Swapping residues in a nanobody against a bS18 acetyltransferase

The target is the [ribosomal protein bS18]-alanine N-acetyltransferase of Candidatus Acetothermia bacterium.

Target sequence, possibly a single domain of the protein: MRIRRAGPLDLLGIYRVEKASFPDPWPLLAFLPYVLERDSLAFVAEEEGIVGFLLAFWEGEEVHIHDLAVLPEHRRRGIASALLSRLLDETKGAKRVRLEVRASNAAAQAFYKKHGFREAAFLPHYYEDGEDGILMIREVSQA

Starting nanobody, numbered sequentially rather than by an antibody scheme: QVQLQESGGGLVQAGGSLRLSCAASGNISILFFLGWYRQAPGKEREFVAAISIGGFTIYADSVKGRFTISRDNAKNTVYLQMNSLKPEDTAVYYCASLNTGYWGQGTQVTVSS

Backbone model:
């Protein structure tokens, strides 16, 4: 298993993982900025193809994680942790890393807490279906 | 929740110009990729143009060189400048968030020959 920067040739592999991971997947075109823009922070996990990805963006001095997914049959093998660790290693200059999760997603919340994120705010009716969100933040810059 | 509100549609002669606006409100921090789709009578909705929060743009081949998408992040507004309009551009134009599934109500653009 290999963690590397995403490139344009990974677009379809990323989309396949997205479709397998979410009931309401992003459309193909939504992934283009992550493989083409200089401010993007996009990583893939690769075995016999793309099995996971992490998409983030620099926003000033912060990093915003937009999406993280691993193929269902490849979960609980540390792939999500490896993707997140790679992002954190490459963004040591950021003031903080942030993301949002569904209030009902206890597994994701526990996963991010394990990696030094804390709950920073409650986000009423954040998601399209009306579900609340939780803003999670990891402070990074001390050196 | 997000609301997307289009404005600027109307009737214009072929060769003319229009500028559409899409104002976003609500939980706008999730709007990573905004754009425009259009739907002509009897046809399926089709992609027109999109712009990322970082300024990366994508255009459908049918509008490339004639339409320009831009974004004012301070105003949470996306613009579509439509030049050299053709009767084939006649459609309802929808603002959309490509990564969240939010849509505006649509604004009619009619290009007369």
């Amino acid at each position: 298993m290999r963690i590397r920067r995403a490139g344009p040739l990974d677009l379809l592999g990323i989309y396949r993982v997205e479709k397998a991971s979410f009931p309401d997947p992003w459309p193909l075109l939504a992934f283009l900025p992550y493989v083409l823009e200089r401010d993007s922070l996009a990583f893939v996990a690769e075995e016999e193809g793309i099995v996971g990805f992490l998409l983030a963006f620099w926003e000033g001095e912060e990093v915003h994680i937009h999406d993280l997914a691993v193929l269902p049959e490849h979960r609980r093998r540390g792939i999500a942790s490896a993707l997140l660790s790679r992002l954190l290693d490459e963004t040591k200059g950021a003031k903080r890393v942030r993301l949002e999760v569904r209030a009902s997603n206890a597994a994701a919340q526990a996963f991010y807490k394990k990696h030094g994120f804390r709950e920073a705010a409650f986000l009423p009716h954040y998601y399209e279906d009306g579900e609340d969100g939780i803003l999670m933040i990891r402070e990074v810059s001390q050196a | 929740q997000v609301q997307l509100q289009e404005s600027g549609g109307g009737l214009v002669q072929a060769g003319g110009s229009l500028r559409l606006s899409c104002a976003a409100s609500g939980n706008i921090s999730i709007l990573f990729f905004l754009g425009w789709y259009r739907q002509a009578p009897g046809k399926e909705r089709e992609f027109v143009a999109a712009i990322s929060i970082g300024g990366f743009t994508i255009y459908a081949d049918s509008v490339k060189g004639r339409f320009t998408i831009s974004r004012d992040n301070a105003k949470n507004t996306v613009y579509l400048q439509m030049n050299s309009l053709k009767p084939e551009d006649t459609a309802v134009y929808y603002c959309a968030s490509l990564n969240t599934g939010y849509w505006g109500q649509g604004t009619q653009v009619t290009v007369s020959s």

All structures and binding outcomes here are computed predictions, not measurements.

Step 1. What is the likely effect of N99I, in the binder's CDR3?

Prediction: A loss in binding. In the starting design, Asn99 rests against target Trp26 and hydrogen-bonds to it through its own backbone. With isoleucine there, the nanobody cannot be placed reliably on the target, so there are no new contacts to explain the loss. The starting design remains the incumbent, the best so far and the basis for the next swap.

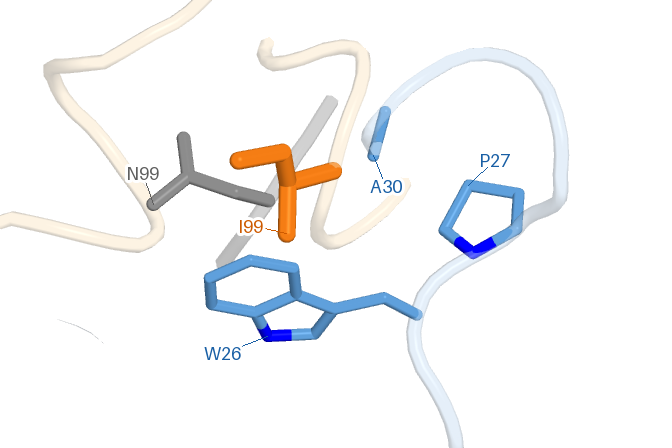
N99I beside target Trp26, Pro27 and Ala30, with the old side chain gray, the new one orange and target residues blue. Throughout, dashed lines are the polar contacts of just the one model drawn; some don't hold up in repeat predictions, and the text doesn't count them.

Step 2. Is N99R a neutral change as far as binding goes?

Prediction: No, it is detrimental. Binder Arg99 forms salt bridges with target Glu18 and Asp67, lies against Phe22 and Trp26, and makes its backbone hydrogen bond to Glu128 instead of Trp26. The pose shifts, costing binder Gln1 its backbone bond with target His125, and moving binder Phe32 from target Trp26 and His64 to Tyr34 and Phe57. The salt bridges apparently do not repay this rearrangement, and Asn99 stays.

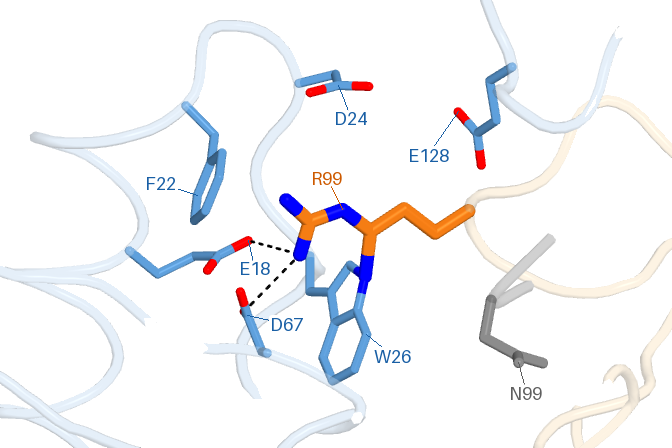
N99R, with the old binder laid onto the new pose, among target Glu18, Phe22, Asp24, Trp26, Asp67 and Glu128.

Step 3. What does F56R, in CDR2, do to the interaction with the target?

Prediction: It loosens the interaction greatly. Binder Phe56 covers target Leu32, Pro33 and Leu36 on a helix, and Glu37 just beyond. Arginine could in principle pair with that glutamate, but no dependable pose emerges. This mostly nonpolar patch probably suits an aromatic ring better than a charge, and Phe56 is kept.

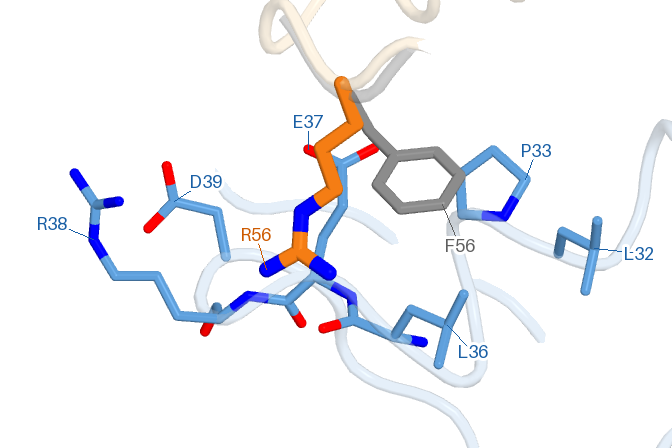
F56R laid onto the earlier pose, near target Leu32, Pro33, Leu36, Glu37, Arg38 and Asp39.

Step 4. Is complex formation favoured or disfavoured by I30G, in CDR1?

Prediction: Favoured. Binder Ile30 leans its side chain on target Tyr126, whereas Gly30 hydrogen-bonds to that tyrosine through its backbone. Glycine's small size and flexibility may let the main chain approach more closely, making the lost packing a worthwhile trade. The I30G variant becomes the incumbent.

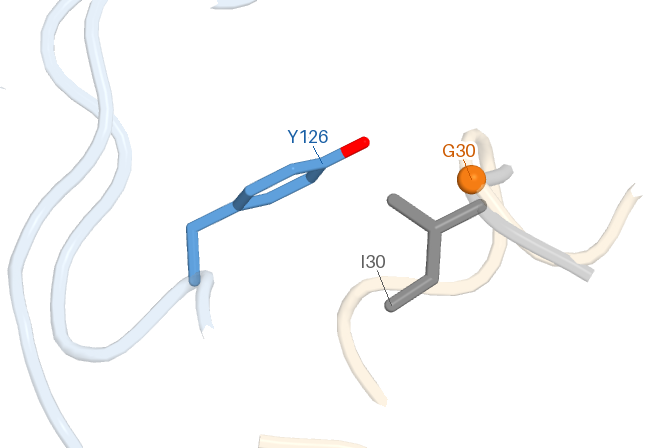
I30G next to target Tyr126.

Step 5. Does the CDR2 variant I58F outperform the incumbent at binding?

Prediction: No, it underperforms by a wide margin. Binder Ile58 contacts target Leu32. The larger Phe58 also reaches target Pro33, but binder Phe56 loses its own contact with that proline. In this setting the two rings may compete for the same stretch of helix. Ile58 stays.

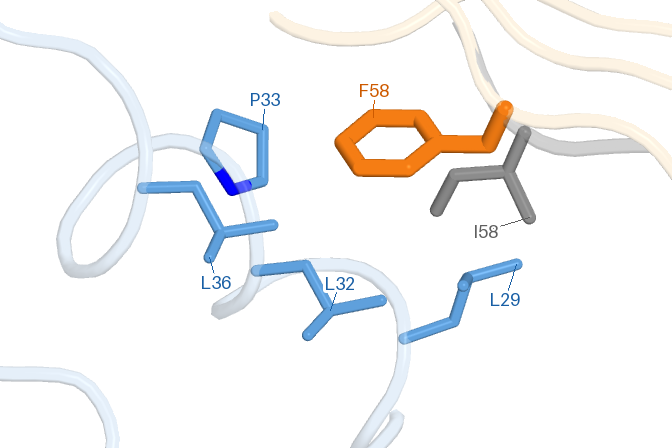
I58F with target Leu29, Leu32, Pro33 and Leu36.

Step 6. What is the likely effect of N99I now that the binder carries Gly30?

Prediction: A large loss in binding. Binder Asn99 still has its packing and backbone bond with target Trp26, and the isoleucine variant again has no trustworthy placement. The change in CDR1 has not made this CDR3 swap tolerable, so it is discarded.

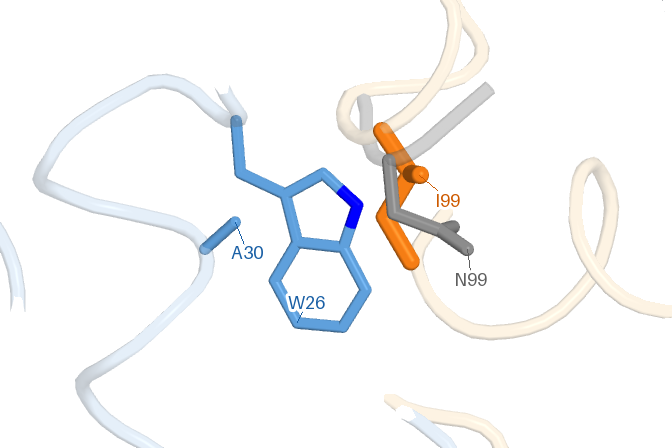
N99I near target Trp26 and Ala30.

Step 7. Is Y102S, in CDR3, neutral for binding?

Prediction: No, it is detrimental. Binder Tyr102 lies against target Glu128 and hydrogen-bonds to its backbone. Ser102 still offers a hydroxyl and bonds to Glu128, but the packing is gone, which suggests that the ring contributes too. The incumbent keeps its tyrosine.

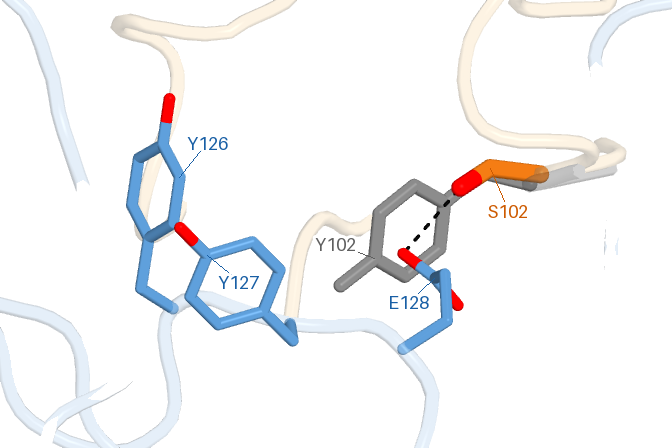
Y102S beside target Tyr126, Tyr127 and Glu128.

Step 8. What does I28T/N99I do to the interaction?

Prediction: It loosens it severely. Binder Ile28, in CDR1, has no lasting contact with the target, while Asn99 engages target Trp26. The variant's pose is too uncertain to read. N99I alone is already very costly, so Thr28 offers no evident rescue, and its own effect is unknown. Neither swap is kept.

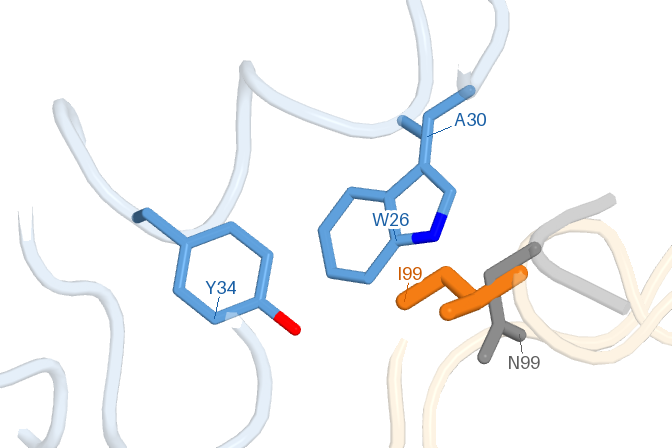
The N99I swap of this pair, with target Trp26, Ala30 and Tyr34.

Step 9. Is complex formation favoured or disfavoured by N99I/G101S, both in CDR3?

Prediction: Strongly disfavoured. Binder Ile99 still touches target Trp26 but lacks the backbone hydrogen bond, and position 101 makes no stable contact as glycine or serine. Binder Asn27 gains a bond to the backbone of target Tyr126, and binder Ile28 meets target His64 and Glu100, while binder Ser29 loses its bond to Tyr126. Arg99 also gives up the Trp26 bond, so asparagine may help shape the loop to make it. The incumbent stands.

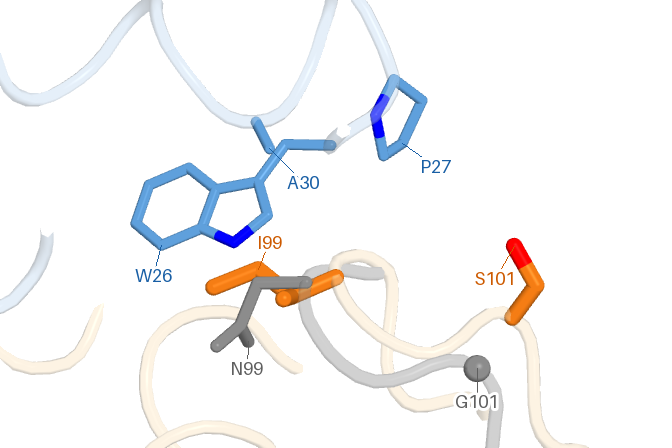
N99I/G101S with target Trp26, Pro27 and Ala30.

Step 10. Does F33D/F56L outperform the incumbent?

Prediction: No, it falls far short. Binder Phe33, in CDR1, covers target Leu29, Ala30 and Pro33, and binder Phe56 continues along the same helix. The variant has no reliable pose. A carboxylate facing nonpolar residues and a smaller side chain at 56 could both hurt, but their effects cannot be separated. Both are dropped.

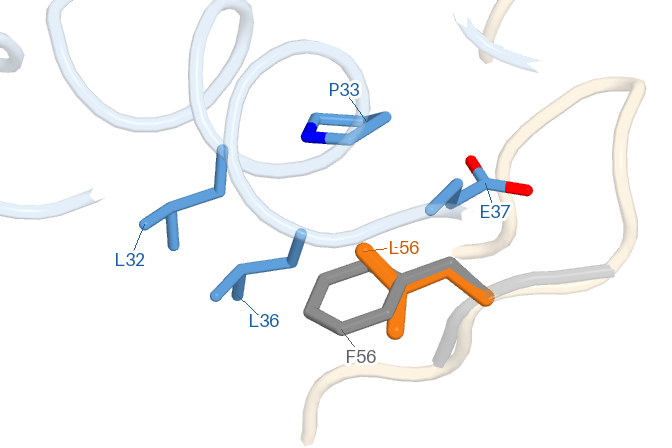
F56L laid onto the earlier pose, against target Leu32, Pro33, Leu36 and Glu37.

Step 11. What is the likely effect of G30I/F32N, both in CDR1?

Prediction: A large loss in binding. Binder Gly30 bonds to target Tyr126, and binder Phe32 sits among target Trp26, His64 and His66. The modelling settles on no clear arrangement for the variant. Restoring Ile30 undoes an earlier gain, and a small polar asparagine may fit poorly among those rings, though its share is unknown. The incumbent is unchanged.

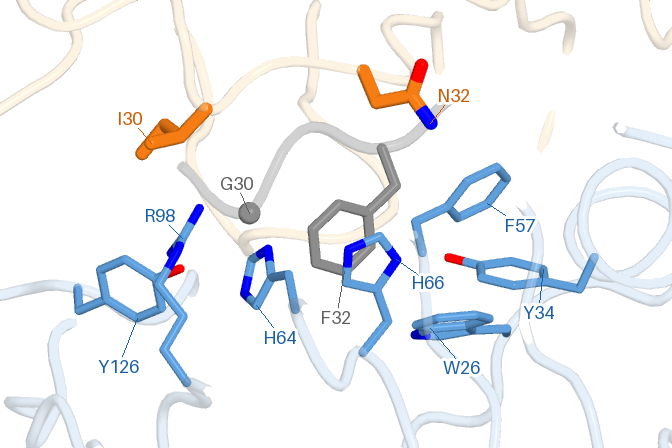
G30I/F32N among target Trp26, Tyr34, Phe57, His64, His66, Arg98 and Tyr126.

Step 12. Is Y102N a neutral change for binding?

Prediction: No, it is highly detrimental. Binder Asn102 only grazes target Glu128, without the tyrosine's packing or hydrogen bond. The order at this position is consistent with both mattering: tyrosine has both, serine keeps a hydrogen bond, and asparagine has neither. Tyr102 stays.

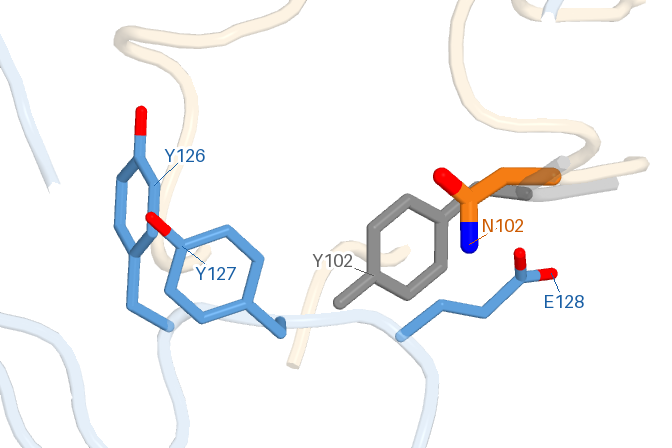
Y102N beside target Tyr126, Tyr127 and Glu128.

Step 13. What does F32L/G54A do to the interaction?

Prediction: It loosens it greatly. Binder Phe32 contacts target Trp26, His64 and His66, while binder Gly54, in CDR2, merely brushes target Glu37 and Phe57. The variant cannot be positioned with confidence. Leucine may be a poor substitute for a flat ring, or alanine may strain the CDR2 turn, and this step cannot say which. Neither is carried forward.

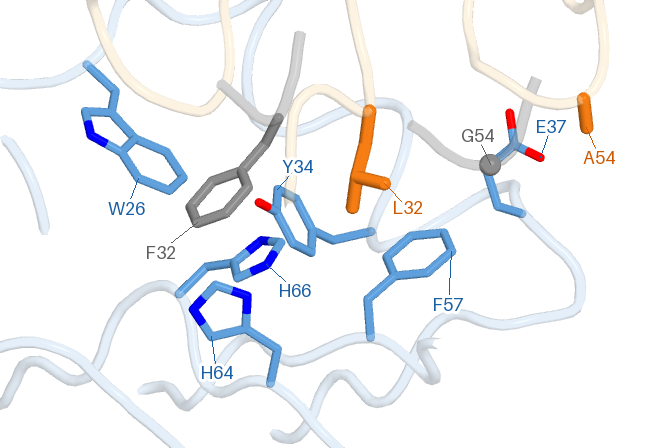
F32L/G54A with target Trp26, Tyr34, Glu37, Phe57, His64 and His66.

Step 14. Is complex formation favoured or disfavoured by F33G/L98P?

Prediction: Heavily disfavoured. Glycine removes the side chain that binder Phe33 lays on target Leu29, Ala30 and Pro33. Binder Leu98, in CDR3, only skims target Pro27, Leu29 and Ala30, but proline could distort the backbone next to binder Asn99. Without a credible pose, both explanations are conjecture. The pair is discarded.

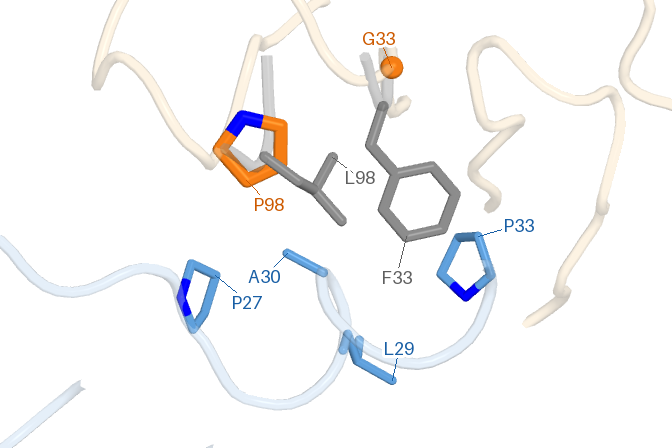
F33G/L98P laid onto the earlier pose, near target Pro27, Leu29, Ala30 and Pro33.

Step 15. Does N27R/G55E bind better than the incumbent?

Prediction: No, it does much worse. Binder Asn27, in CDR1, hydrogen-bonds to the backbone of target Pro124 and His125 and rests on Tyr126, while binder Gly55, in CDR2, lightly touches target Glu37. The variant's placement is unresolved. Arginine may be too long for those backbone bonds, and glutamate may repel Glu37. Neither swap is adopted.

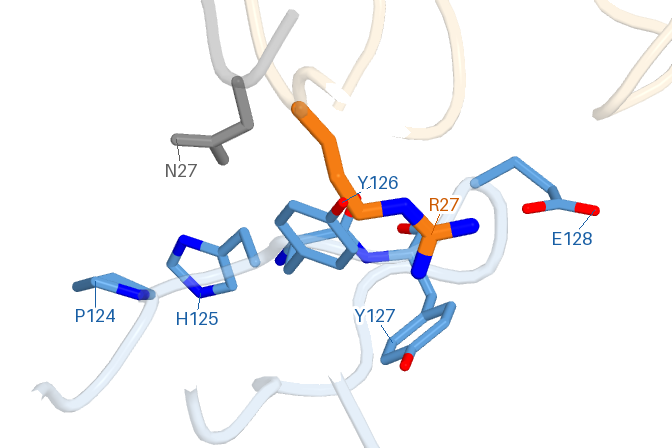
N27R laid onto the earlier pose, along target Pro124, His125, Tyr126, Tyr127 and Glu128.

Step 16. What is the likely effect of F33L/T100R, in CDR1 and CDR3?

Prediction: A large gain in binding. Binder Thr100 hardly reaches target Glu128, whereas Arg100 lies along target Tyr126 and hydrogen-bonds to both its backbone and its side chain. Arginine's length and hydrogen-bond donors seem well matched to this loop. Binder Leu33 keeps the phenylalanine's nonpolar contacts with target Ala30 and Pro33 but lets go of Leu29.

Nearby residues adjust. Binder Ser29 now bonds to target Glu100 and uses its backbone instead of its side chain for target Tyr126. Binder Phe32 leaves target Trp26 and His64 and sits against Pro33, Tyr34, Phe57 and His66. Neither swap is tested alone, so the credit belongs to the pair, which joins I30G in the new incumbent.

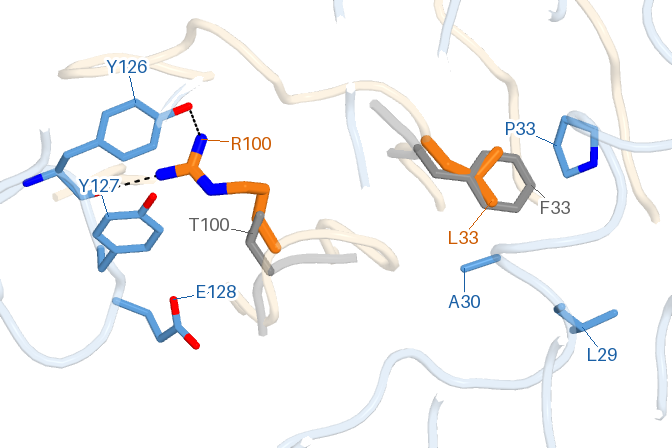
F33L/T100R with target Leu29, Ala30, Pro33, Tyr126, Tyr127 and Glu128.

Step 17. Is F32Q/G55L neutral as far as binding goes?

Prediction: No, it is detrimental. Binder Gln32 retains contact with target Pro33, Tyr34 and Phe57 but loses His66, and binder Leu55 finds no steady partner where glycine brushed target Glu37. Binder Asn99 gains a hydrogen bond to target Tyr34. However, binder Ser29 loses its bonds to target Glu100 and Tyr126, and binder Ile53 comes away from target Phe57. These losses plausibly outweigh the gain, whichever swap causes them, and the incumbent holds.

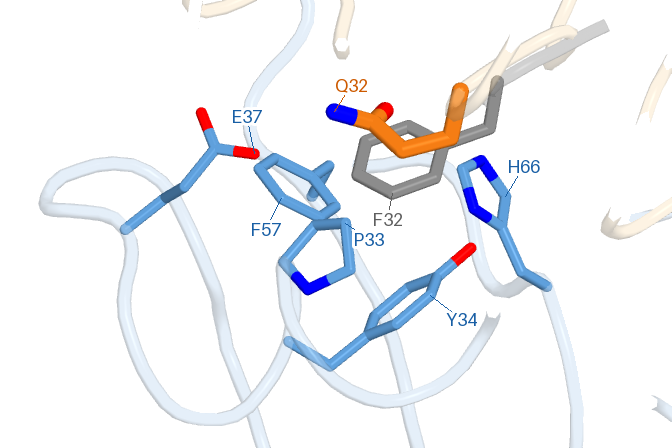
F32Q among target Pro33, Tyr34, Glu37, Phe57 and His66.

Step 18. What does L33I/I58F do to the interaction?

Prediction: Nothing notable; the interaction holds. Binder Ile33 touches target Tyr34 instead of Ala30 and Pro33, while binder Phe58 adds target Leu29 and Pro33 to Leu32. Binder Ser29 trades its bond to target Glu100 and its backbone bond to Tyr126 for a side-chain bond to Tyr126, which binder Gly30 also bonds again. Binder Phe32 exchanges target Pro33 for Trp26.

Phe58 is very costly in step 5, so its effect seems to depend on its surroundings, perhaps because a smaller residue at binder position 33 leaves it room. With no clear gain, the incumbent stays.

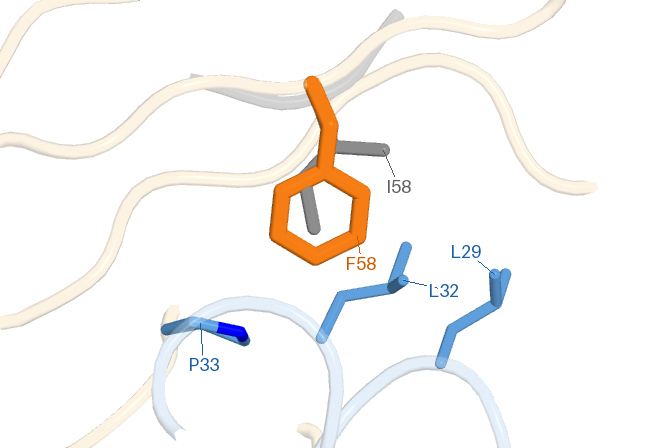
I58F against target Leu29, Leu32 and Pro33.

The best design overall is I30G/F33L/T100R, which is predicted to bind far better than the start and has a confidently modelled interface.

Its sequence: QVQLQESGGGLVQAGGSLRLSCAASGNISGLFLLGWYRQAPGKEREFVAAISIGGFTIYADSVKGRFTISRDNAKNTVYLQMNSLKPEDTAVYYCASLNRGYWGQGTQVTVSS

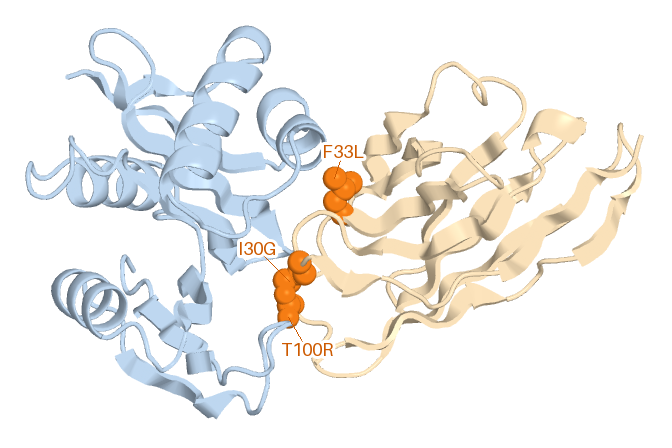
The whole final complex, with the target pale blue, the binder pale orange and the side chains that differ from the start as orange spheres.

The predictions favour a binder that covers the target helix from Leu29 to Leu36 with nonpolar side chains: Phe56, Ile58, Leu33 and framework Phe47, with binder Ser52 bonding to target Glu37 at the edge. They also favour an aromatic ring at binder position 32, against target Tyr34, Phe57 and His66, although it is only ever replaced alongside another swap.

Along the target loop from Pro124 to Glu128, they favour hydrogen bonds backed by packing, supplied by binder Gln1, Asn27, Ser29, Tyr102 and Arg100, the arginine tested only together with the change at 33. Glycine is preferred to isoleucine at binder position 30, and asparagine is preferred at 99, beside target Trp26.

The predictions argue against isoleucine or arginine at binder position 99, arginine at 56, small polar residues at 102, and Phe58 while Phe33 is present. Less directly, they argue against aspartate or glycine at 33. Added contacts, even salt bridges, are no assurance of better predicted binding when existing ones are displaced.